# Shaping a minibinder against ABHD14A

The starting design was an 85-residue minibinder placed against protein ABHD14A from Boreoeutheria. All the structures and outcomes described here are model predictions, and none has been checked by experiment.

Target sequence: MAELGMSRFGNSAPSQEASTEAGRAKLLKQVLRDLEVQNAVLVSPSLSGSYALPFLMRSHHQLRGFVPIAPTSTRNYTKEQFWAVKTPTLIMFGELDHTLARESLQQLHHLPNHSVVKLYKAGHACYLHSPEAFHHALLEFLDHLP

Starting binder: MFVVFQVDGSIIISLIPEMINVMVFPGSKDSKVDREDLDELLRLWLQLMEIAESDEDIDEEKVRELVDRMAKVSKRIQRKARERQ

This is the structural model for those sequences.
Amino acid sequence: MAELGMSRFGNSAPSQEASTEAGRAKLLKQVLRDLEVQNAVLVSPSLSGSYALPFLMRSHHQLRGFVPIAPTSTRNYTKEQFWAVKTPTLIMFGELDHTLARESLQQLHHLPNHSVVKLYKAGHACYLHSPEAFHHALLEFLDHLP
Amino acid sequence: MFVVFQVDGSIIISLIPEMINVMVFPGSKDSKVDREDLDELLRLWLQLMEIAESDEDIDEEKVRELVDRMAKVSKRIQRKARERQ
């Protein structure tokens, strides 16, 4: 793995803060604040769930939409916690992603405002395996957000 | 709206080793974002994800180039949205 010291902005020492869910949510919230981004649609593939889900649970009012793609960390939250999140959500995953997609869907289907798109013949990196279908589904979701 | 990987290169890049690439697509109340701008942003993001999923060593120069281009597209989208308000 190459060294990733290419910083253009901000604090470059996130390791201790990033070790907790609250810290990871705060880091993502700070990035959005520094960007002056409001009403964002957050797209969260795989391991990025470890940042996106703590953020979602604490700050979902700042989001216009949410697009989890077989994310990690869904088991850390209860159905009641998901039920409280009204953010319009597009759940996407690959047909051939037999483990993480299934596990995350078992939790994510508790989100009261969601739709599900399964990408035919795609594995875990479904956006790379079926890019045209992924693109179409995502753009349709974005077009229909309030 | 859109969280650009470029805003904090170290945060975005440190997320890549954990396969964490949080992408925020810009939106507005009236949803009048140019389709070509969204297409360009998505294509750039997919290139970044291809690098992140690769077994090869990360080409830091290519990542910086992609992040810079994505930031320019995102700023253009946000500028156009403000001009419509």

The binder's third strand paired with a target strand, with M23 and F25 making backbone hydrogen bonds to target V43 and V41, respectively. Nearby, binder I20 rested on target S48 and Y51. The binder's first helix laid L42, W45, L46 and M49 across a largely hydrophobic patch that included target Y127, F134, H135 and L138, while its second helix touched target M6.

Each candidate was made from, and compared with, the best design so far, called the reference. Edits always name binder residues.

## 1. M1N, F2V and G27E

M1 and F2, in the binder's first strand, had no stable target contacts, and G27, in a loop, grazed target R64. The three edits were predicted to be tolerated but brought no advantage. In a shifted pose, V2 met target F9 and E27 hydrogen-bonded to target N39, while N1 stayed free. The starting design remained the reference.

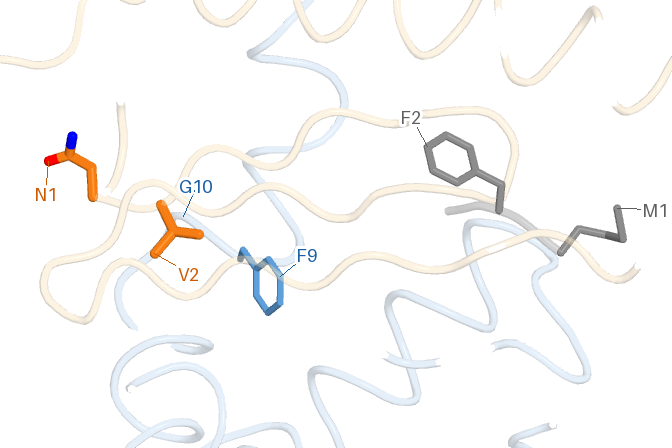
F2V and M1N near target F9 and G10, with old side chains gray, new ones orange and target residues blue, as in all the close-ups. These views use one predicted model apiece and draw its polar contacts as dashes; some don't hold up in repeat predictions, and the text doesn't count them.

## 2. M19F and S28W

Both sites lay in loops: M19 brushed target L47, and the backbone of S28 hydrogen-bonded to target R64. Predicted binding was essentially unchanged, and the pair was dropped. F19 found no lasting partner, while W28 lay against target L142 without the R64 bond, and binder M49 reached target P45. Added packing may have offset the lost polar contact.

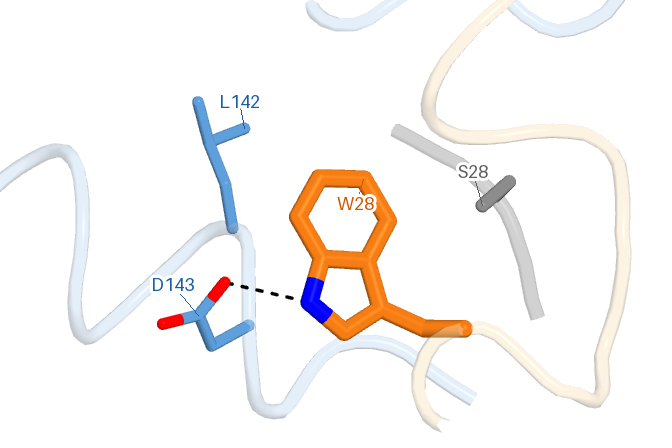
S28W beside target L142 and D143.

## 3. D8L

The loop residue D8 had no consistent partner on the target. Leucine there was predicted to be neutral and was not kept. It only skimmed target M1, probably burying too little surface to matter.

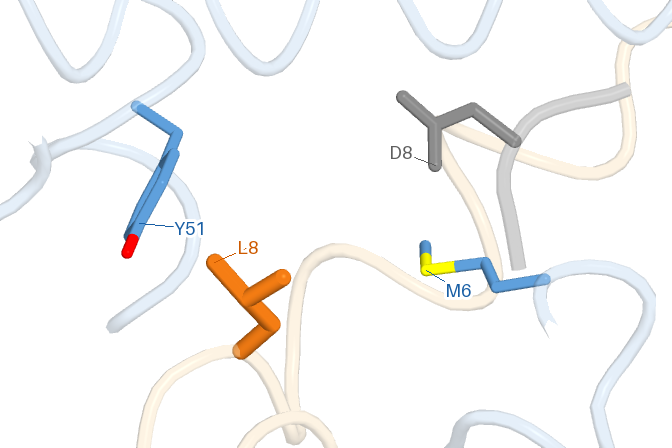
D8L with target M6 and Y51.

## 4. I20L and L46I

I20 sat in a loop against target S48 and Y51, and L46, in the first helix, lay on target Y127 and F134. This exchange of isomers gave neither a better nor a poorer predicted binder, so the reference stood. L20 retained only Y51, I46 moved over to target H135, and binder D39 lost its hydrogen bond to that histidine. Both sites stayed hydrophobic and in contact, which may explain the tolerance.

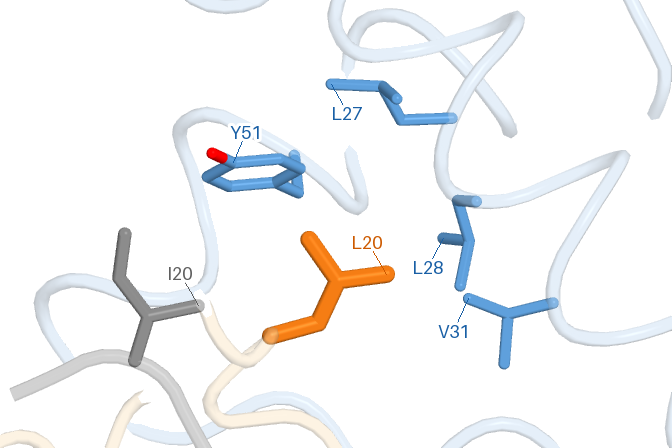
I20L with target L27, L28, V31 and Y51.

## 5. F2L, Q6V and M19K

F2 and Q6, in the first strand, held no persistent contacts, and M19 lightly touched target L47. The candidate was predicted to bind much like the reference and was set aside. L2 reached target F9 and V6 reached target L35, while K19 remained as marginal as the methionine. The contacts do not explain why the extra packing earned nothing.

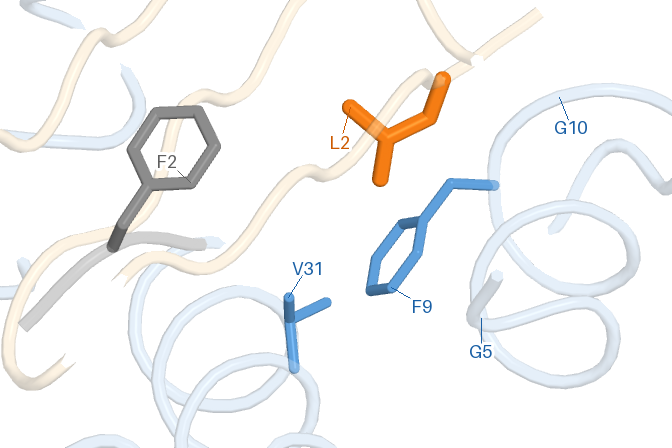
F2L with target G5, F9, G10 and V31.

## 6. V3A and D8E

V3, in the first strand, just reached target V31, whereas D8 engaged nothing. These edits left predicted binding about level and were not adopted. Neither A3 nor E8 settled against the target, suggesting that both positions were peripheral.

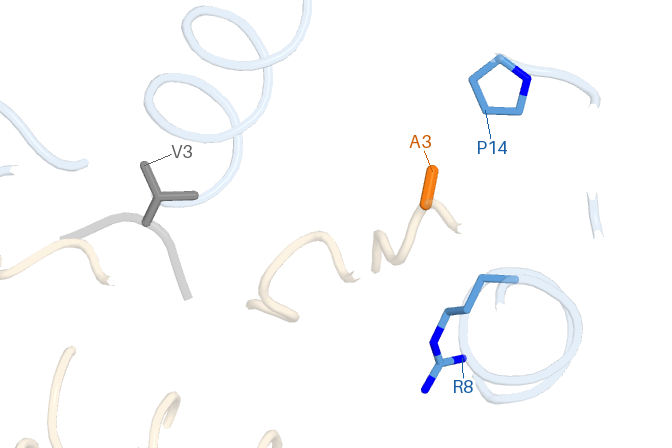
V3A near target R8 and P14.

## 7. V3A, F25E and E50P

V3 grazed target V31, and E50, in the first helix, grazed target L128. F25, besides pairing with the target strand, pressed its ring against target V41, V43, L138 and L142. The combination was predicted to be damaging and was discarded.

No reliable pose emerged, so new contacts could not be assigned. Glutamate would put a charge among hydrophobic side chains, and proline, lacking a backbone NH, could disrupt the helix. V3A had been tolerated in candidate 6, making the other two edits likelier causes, though their effects could not be separated.

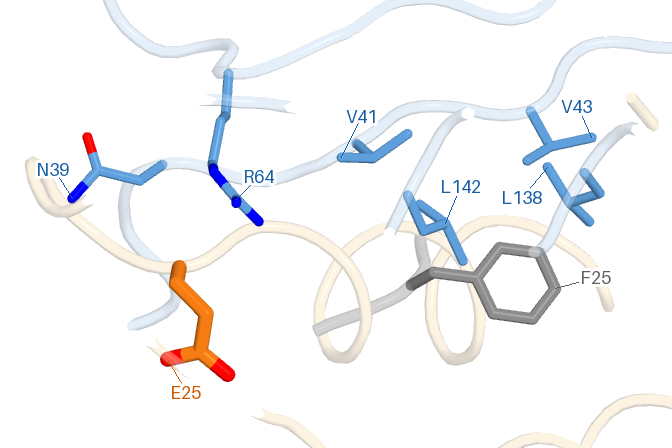
F25E, overlaid on the earlier design's pose, with target V41, V43, L138 and L142.

## 8. M1Q and V63L

M1 was free of the target, and V63, in the second helix, touched target M6. The edits were predicted to be tolerated, without a gain worth keeping. Q1 stayed unengaged and L63 preserved the M6 contact, as might be expected of a conservative replacement, although binder W45 slipped off target V43.

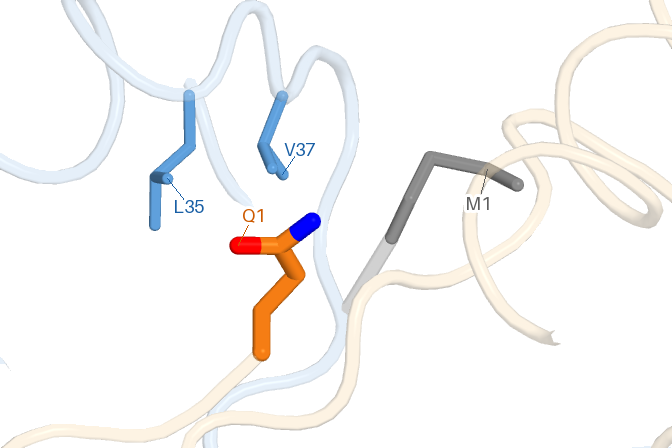
M1Q near target L35 and V37.

## 9. I20L

This candidate changed only I20, the loop residue on target S48 and Y51. Predicted binding hardly moved, and isoleucine was retained. Leucine kept both partners, while binder L46 lost target F134 as the pose shifted. The site apparently accepted either branching pattern.

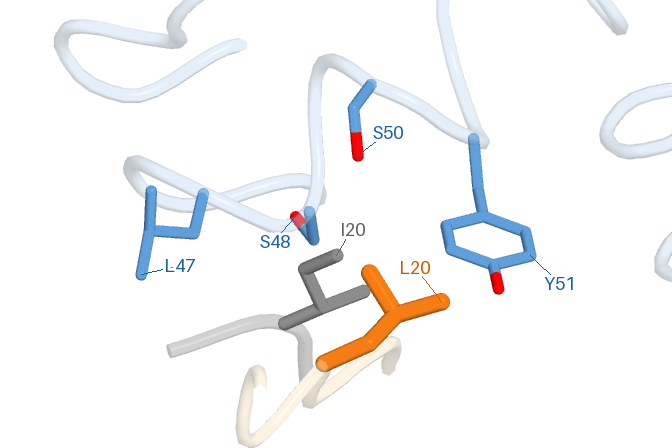
I20L with target L47, S48, S50 and Y51.

## 10. V22I and F25I

V22, in the loop leading into the third strand, touched only target L42. F25 lay on target V41, V43, L138 and L142. Together the edits were predicted to improve binding greatly, and the candidate became the reference.

I22 now contacted target L28, S48 and A52 as well as L42. I25 kept the backbone bond to V41 and the packing on L142. In the adjusted pose, binder V24 met target L32, P26 met target V37, and Q78 hydrogen-bonded to the backbone of target L35, although binder L46 left target F134. The extra carbon at 22 plausibly filled a hollow, and the smaller, strand-favoring isoleucine at 25 may have let the strand settle. Neither edit was tried alone, so the credit belongs to the pair.

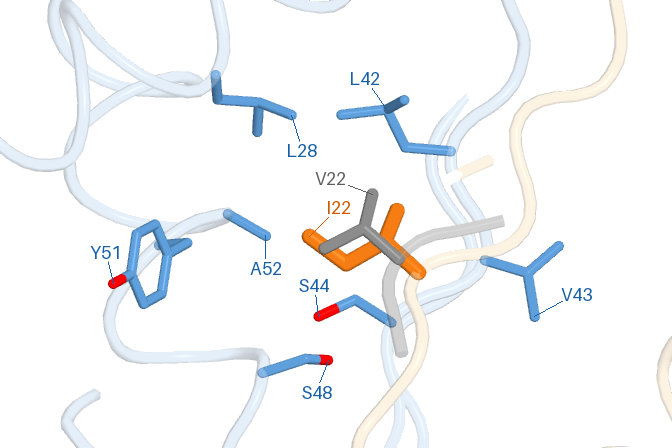
V22I among target L28, L42, S48 and A52.

## 11. L46V

In the new reference, L46 rested on target Y127. Shortening it to valine was predicted to impair binding, and leucine stayed. V46 scarcely reached target Y127 and L128. Binder F5 and L42 gained target L28 and L139, respectively, but binder V24 and P26 lost target V37, and binder L42 lost target F134. Since isoleucine had been tolerated in candidate 4, insufficient reach seemed a likelier cause than branching.

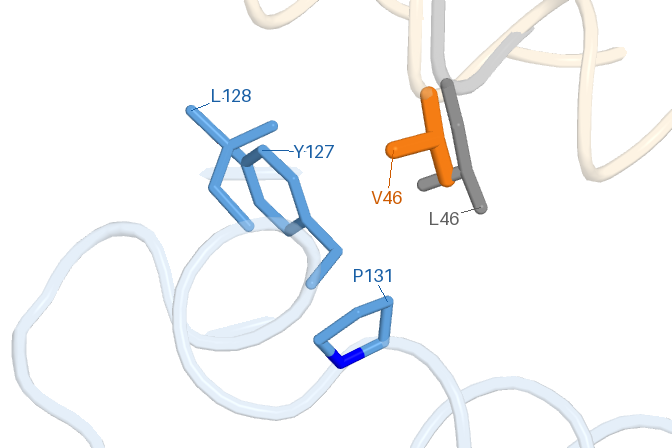
L46V with target Y127, L128 and P131.

## 12. I13V, P17V and L46Q

I13, in the second strand, brushed target L4 and G5, the loop residue P17 had no regular partner, and L46 lay on target Y127. The result was a poorer predicted binder, which was rejected. Neither valine engaged the target. Q46 hydrogen-bonded to target H135 and the backbone of Y127, and binder E50 met target L128. Those bonds may not have repaid the cost of burying a polar amide, though the valines could also have contributed.

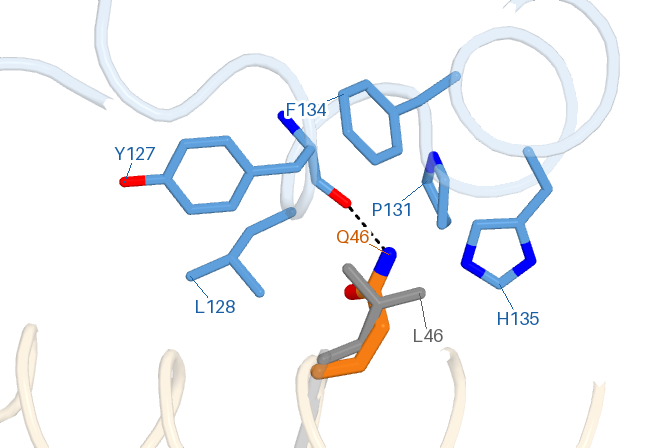
L46Q with target Y127, F134 and H135.

## 13. L42I

Binder L42, in the first helix, sat against target F134 and H135. Isoleucine was predicted to be advantageous, and this candidate became the reference.

I42 kept H135 and exchanged F134 for target L138 and L139. As the pose moved, binder E18 and M19 reached target Y51, and M19 also met target L28. Binder I22 lost target A52, D39 stopped packing on target H135, and Q78 lost its bond to target L35. Because leucine and isoleucine are the same size, the gain probably came from shape, with a branch nearer the backbone fitting the target helix better.

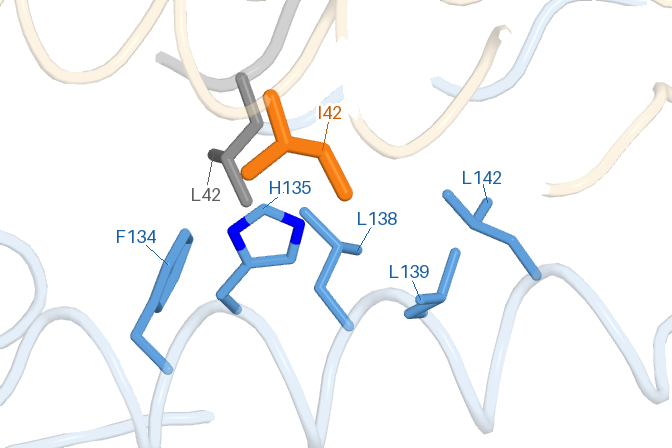
L42I with target F134, H135, L138 and L139.

## 14. M1I and G27A

M1 made no lasting contact, and G27 skimmed target Q38 and N39. The predicted effect on binding was negligible, so the edits were not carried forward. I1 remained free, while A27 formed a backbone hydrogen bond with target N39 and touched target A40 and R64. Binder K29 also met that arginine, but I25 lost packing on target V41, perhaps cancelling the gains.

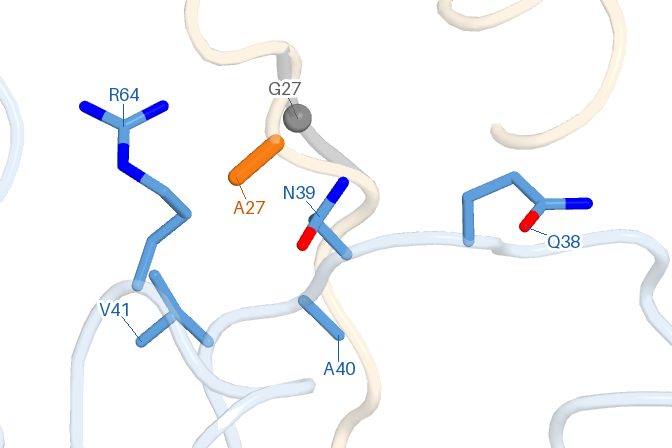
G27A beside target N39, A40 and R64.

## 15. G27V

The same glycine, in light contact with target Q38 and N39, was replaced by valine alone. This edit was predicted to be tolerated but no better, and glycine stayed. V27 bonded to the backbone of target N39 and lay against N39, A40 and R64, while binder I25 again lost packing on target V41. A side chain here seemed to redistribute contacts without improving the overall fit.

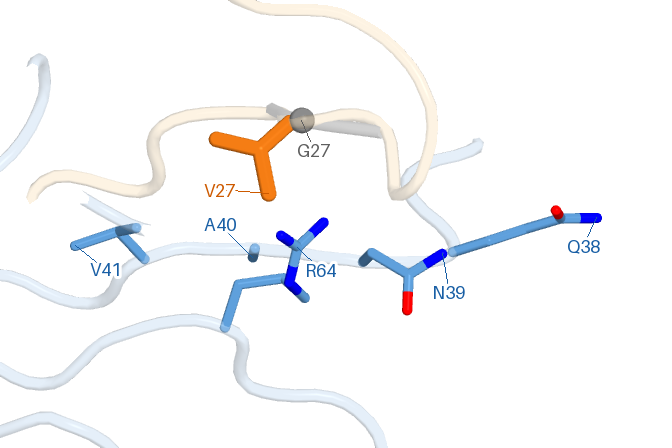
G27V beside target N39, A40 and R64.

## 16. I13K and P26A

I13 now had no stable contact, and P26, just beyond the pairing strand, rested on target V37. The pair was predicted to impair binding and was dropped. K13 stayed unengaged and A26 still touched V37, but binder V24 lost that valine, I25 lost packing on target V41, and R35 lost a salt bridge to target E140. Binder M19, D39 and E53 gained contacts with target V31, H135 and A125, respectively. Proline's rigidity may have held the strand's end in place, although an effect of lysine on the binder's fold could not be excluded.

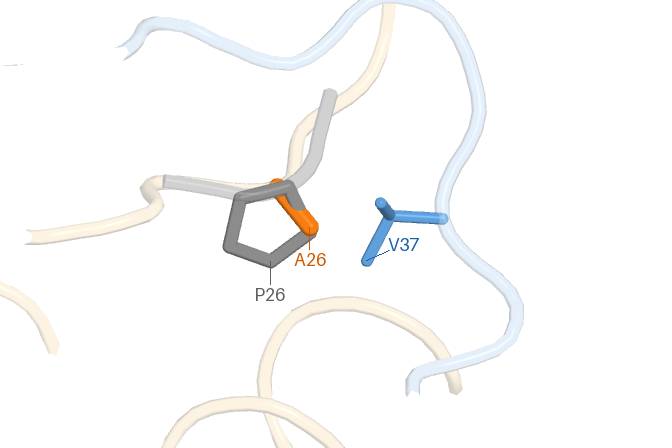
P26A next to target V37.

## 17. S31G, V33F and Q78N

S31 and V33, in the loop before the first helix, had no steady partners. Q78, in the second helix, lightly touched target L35, E36 and V37. The candidate was a better predicted binder and became the reference.

The backbone of G31 hydrogen-bonded to target R64, and F33 lay on target L142 and L145. N78 bonded to the backbone of target L35 and E36 and touched V37. The backbones of binder G27 and K29 bonded to target N39 and R64, respectively, and I20 regained target Y51, while E18 and M19 lost the contacts gained in candidate 13. Glycine may have let the loop turn, phenylalanine covered more hydrophobic surface, and the shorter amide may have been better placed, but no edit was tested separately.

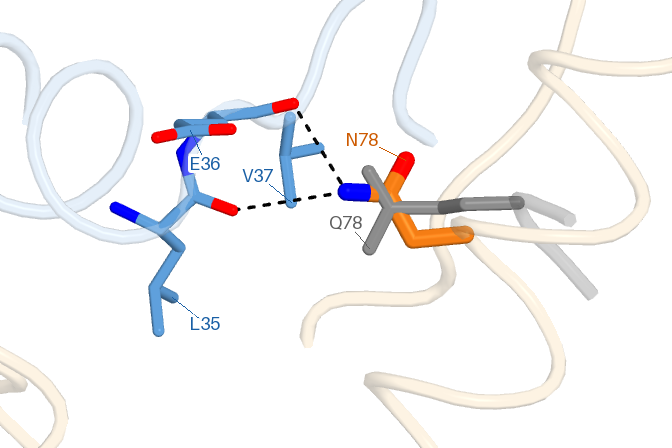
Q78N with target L35, E36 and V37.

## The resulting design

Candidate 17 was the best design overall, carrying V22I, F25I, S31G, V33F, L42I and Q78N. It was predicted to bind far better than the starting design, and its interface was modelled with confidence.

Final binder: MFVVFQVDGSIIISLIPEMINIMVIPGSKDGKFDREDLDELIRLWLQLMEIAESDEDIDEEKVRELVDRMAKVSKRINRKARERQ

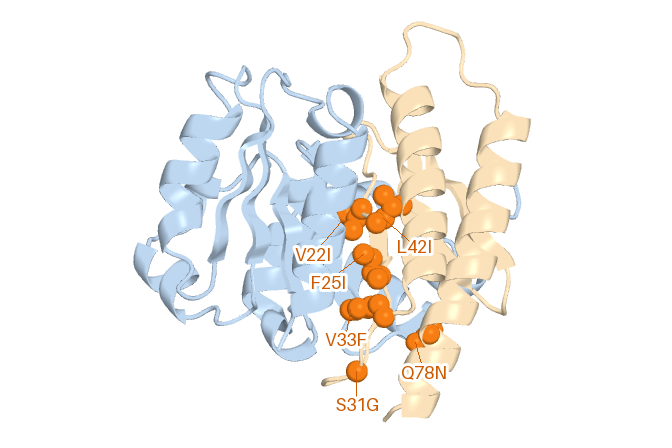
The whole final complex, with the target pale blue, the binder pale orange and side chains that differ from the start as orange spheres.

## What this target wants from a binder

The predictions favor a binder strand whose residues 23 and 25 pair with the backbone of target V43 and V41, with hydrophobic packing on both sides. On one side, binder I22 and V24 cover target L28, L32, L42 and S48, and isoleucine or leucine at 20 meets target Y51. On the other, isoleucine at 25 and phenylalanine at 33 meet target L142. Along the first helix, the favored arrangement puts isoleucine at 42 against target H135, L138 and L139, with W45 and a leucine-sized hydrophobic residue at 46 over target Y127 and F134.

At the rim, the best design used hydrogen bonds from a glycine-containing loop to target N39 and R64, and from asparagine at 78 to the backbone of target L35 and E36. The support for positions 22, 25, 31, 33 and 78 came from combined edits.

The predictions argue against shortening residue 46 to valine. Less certainly, because other edits accompanied them, they disfavor a polar residue at 46, a charge at 25, proline within the first helix and the loss of P26. Candidates that added contacts at positions 2, 6 or 27 brought no predicted benefit, so a close fit in the central hydrophobic patches appears to matter more than simply touching more of the target.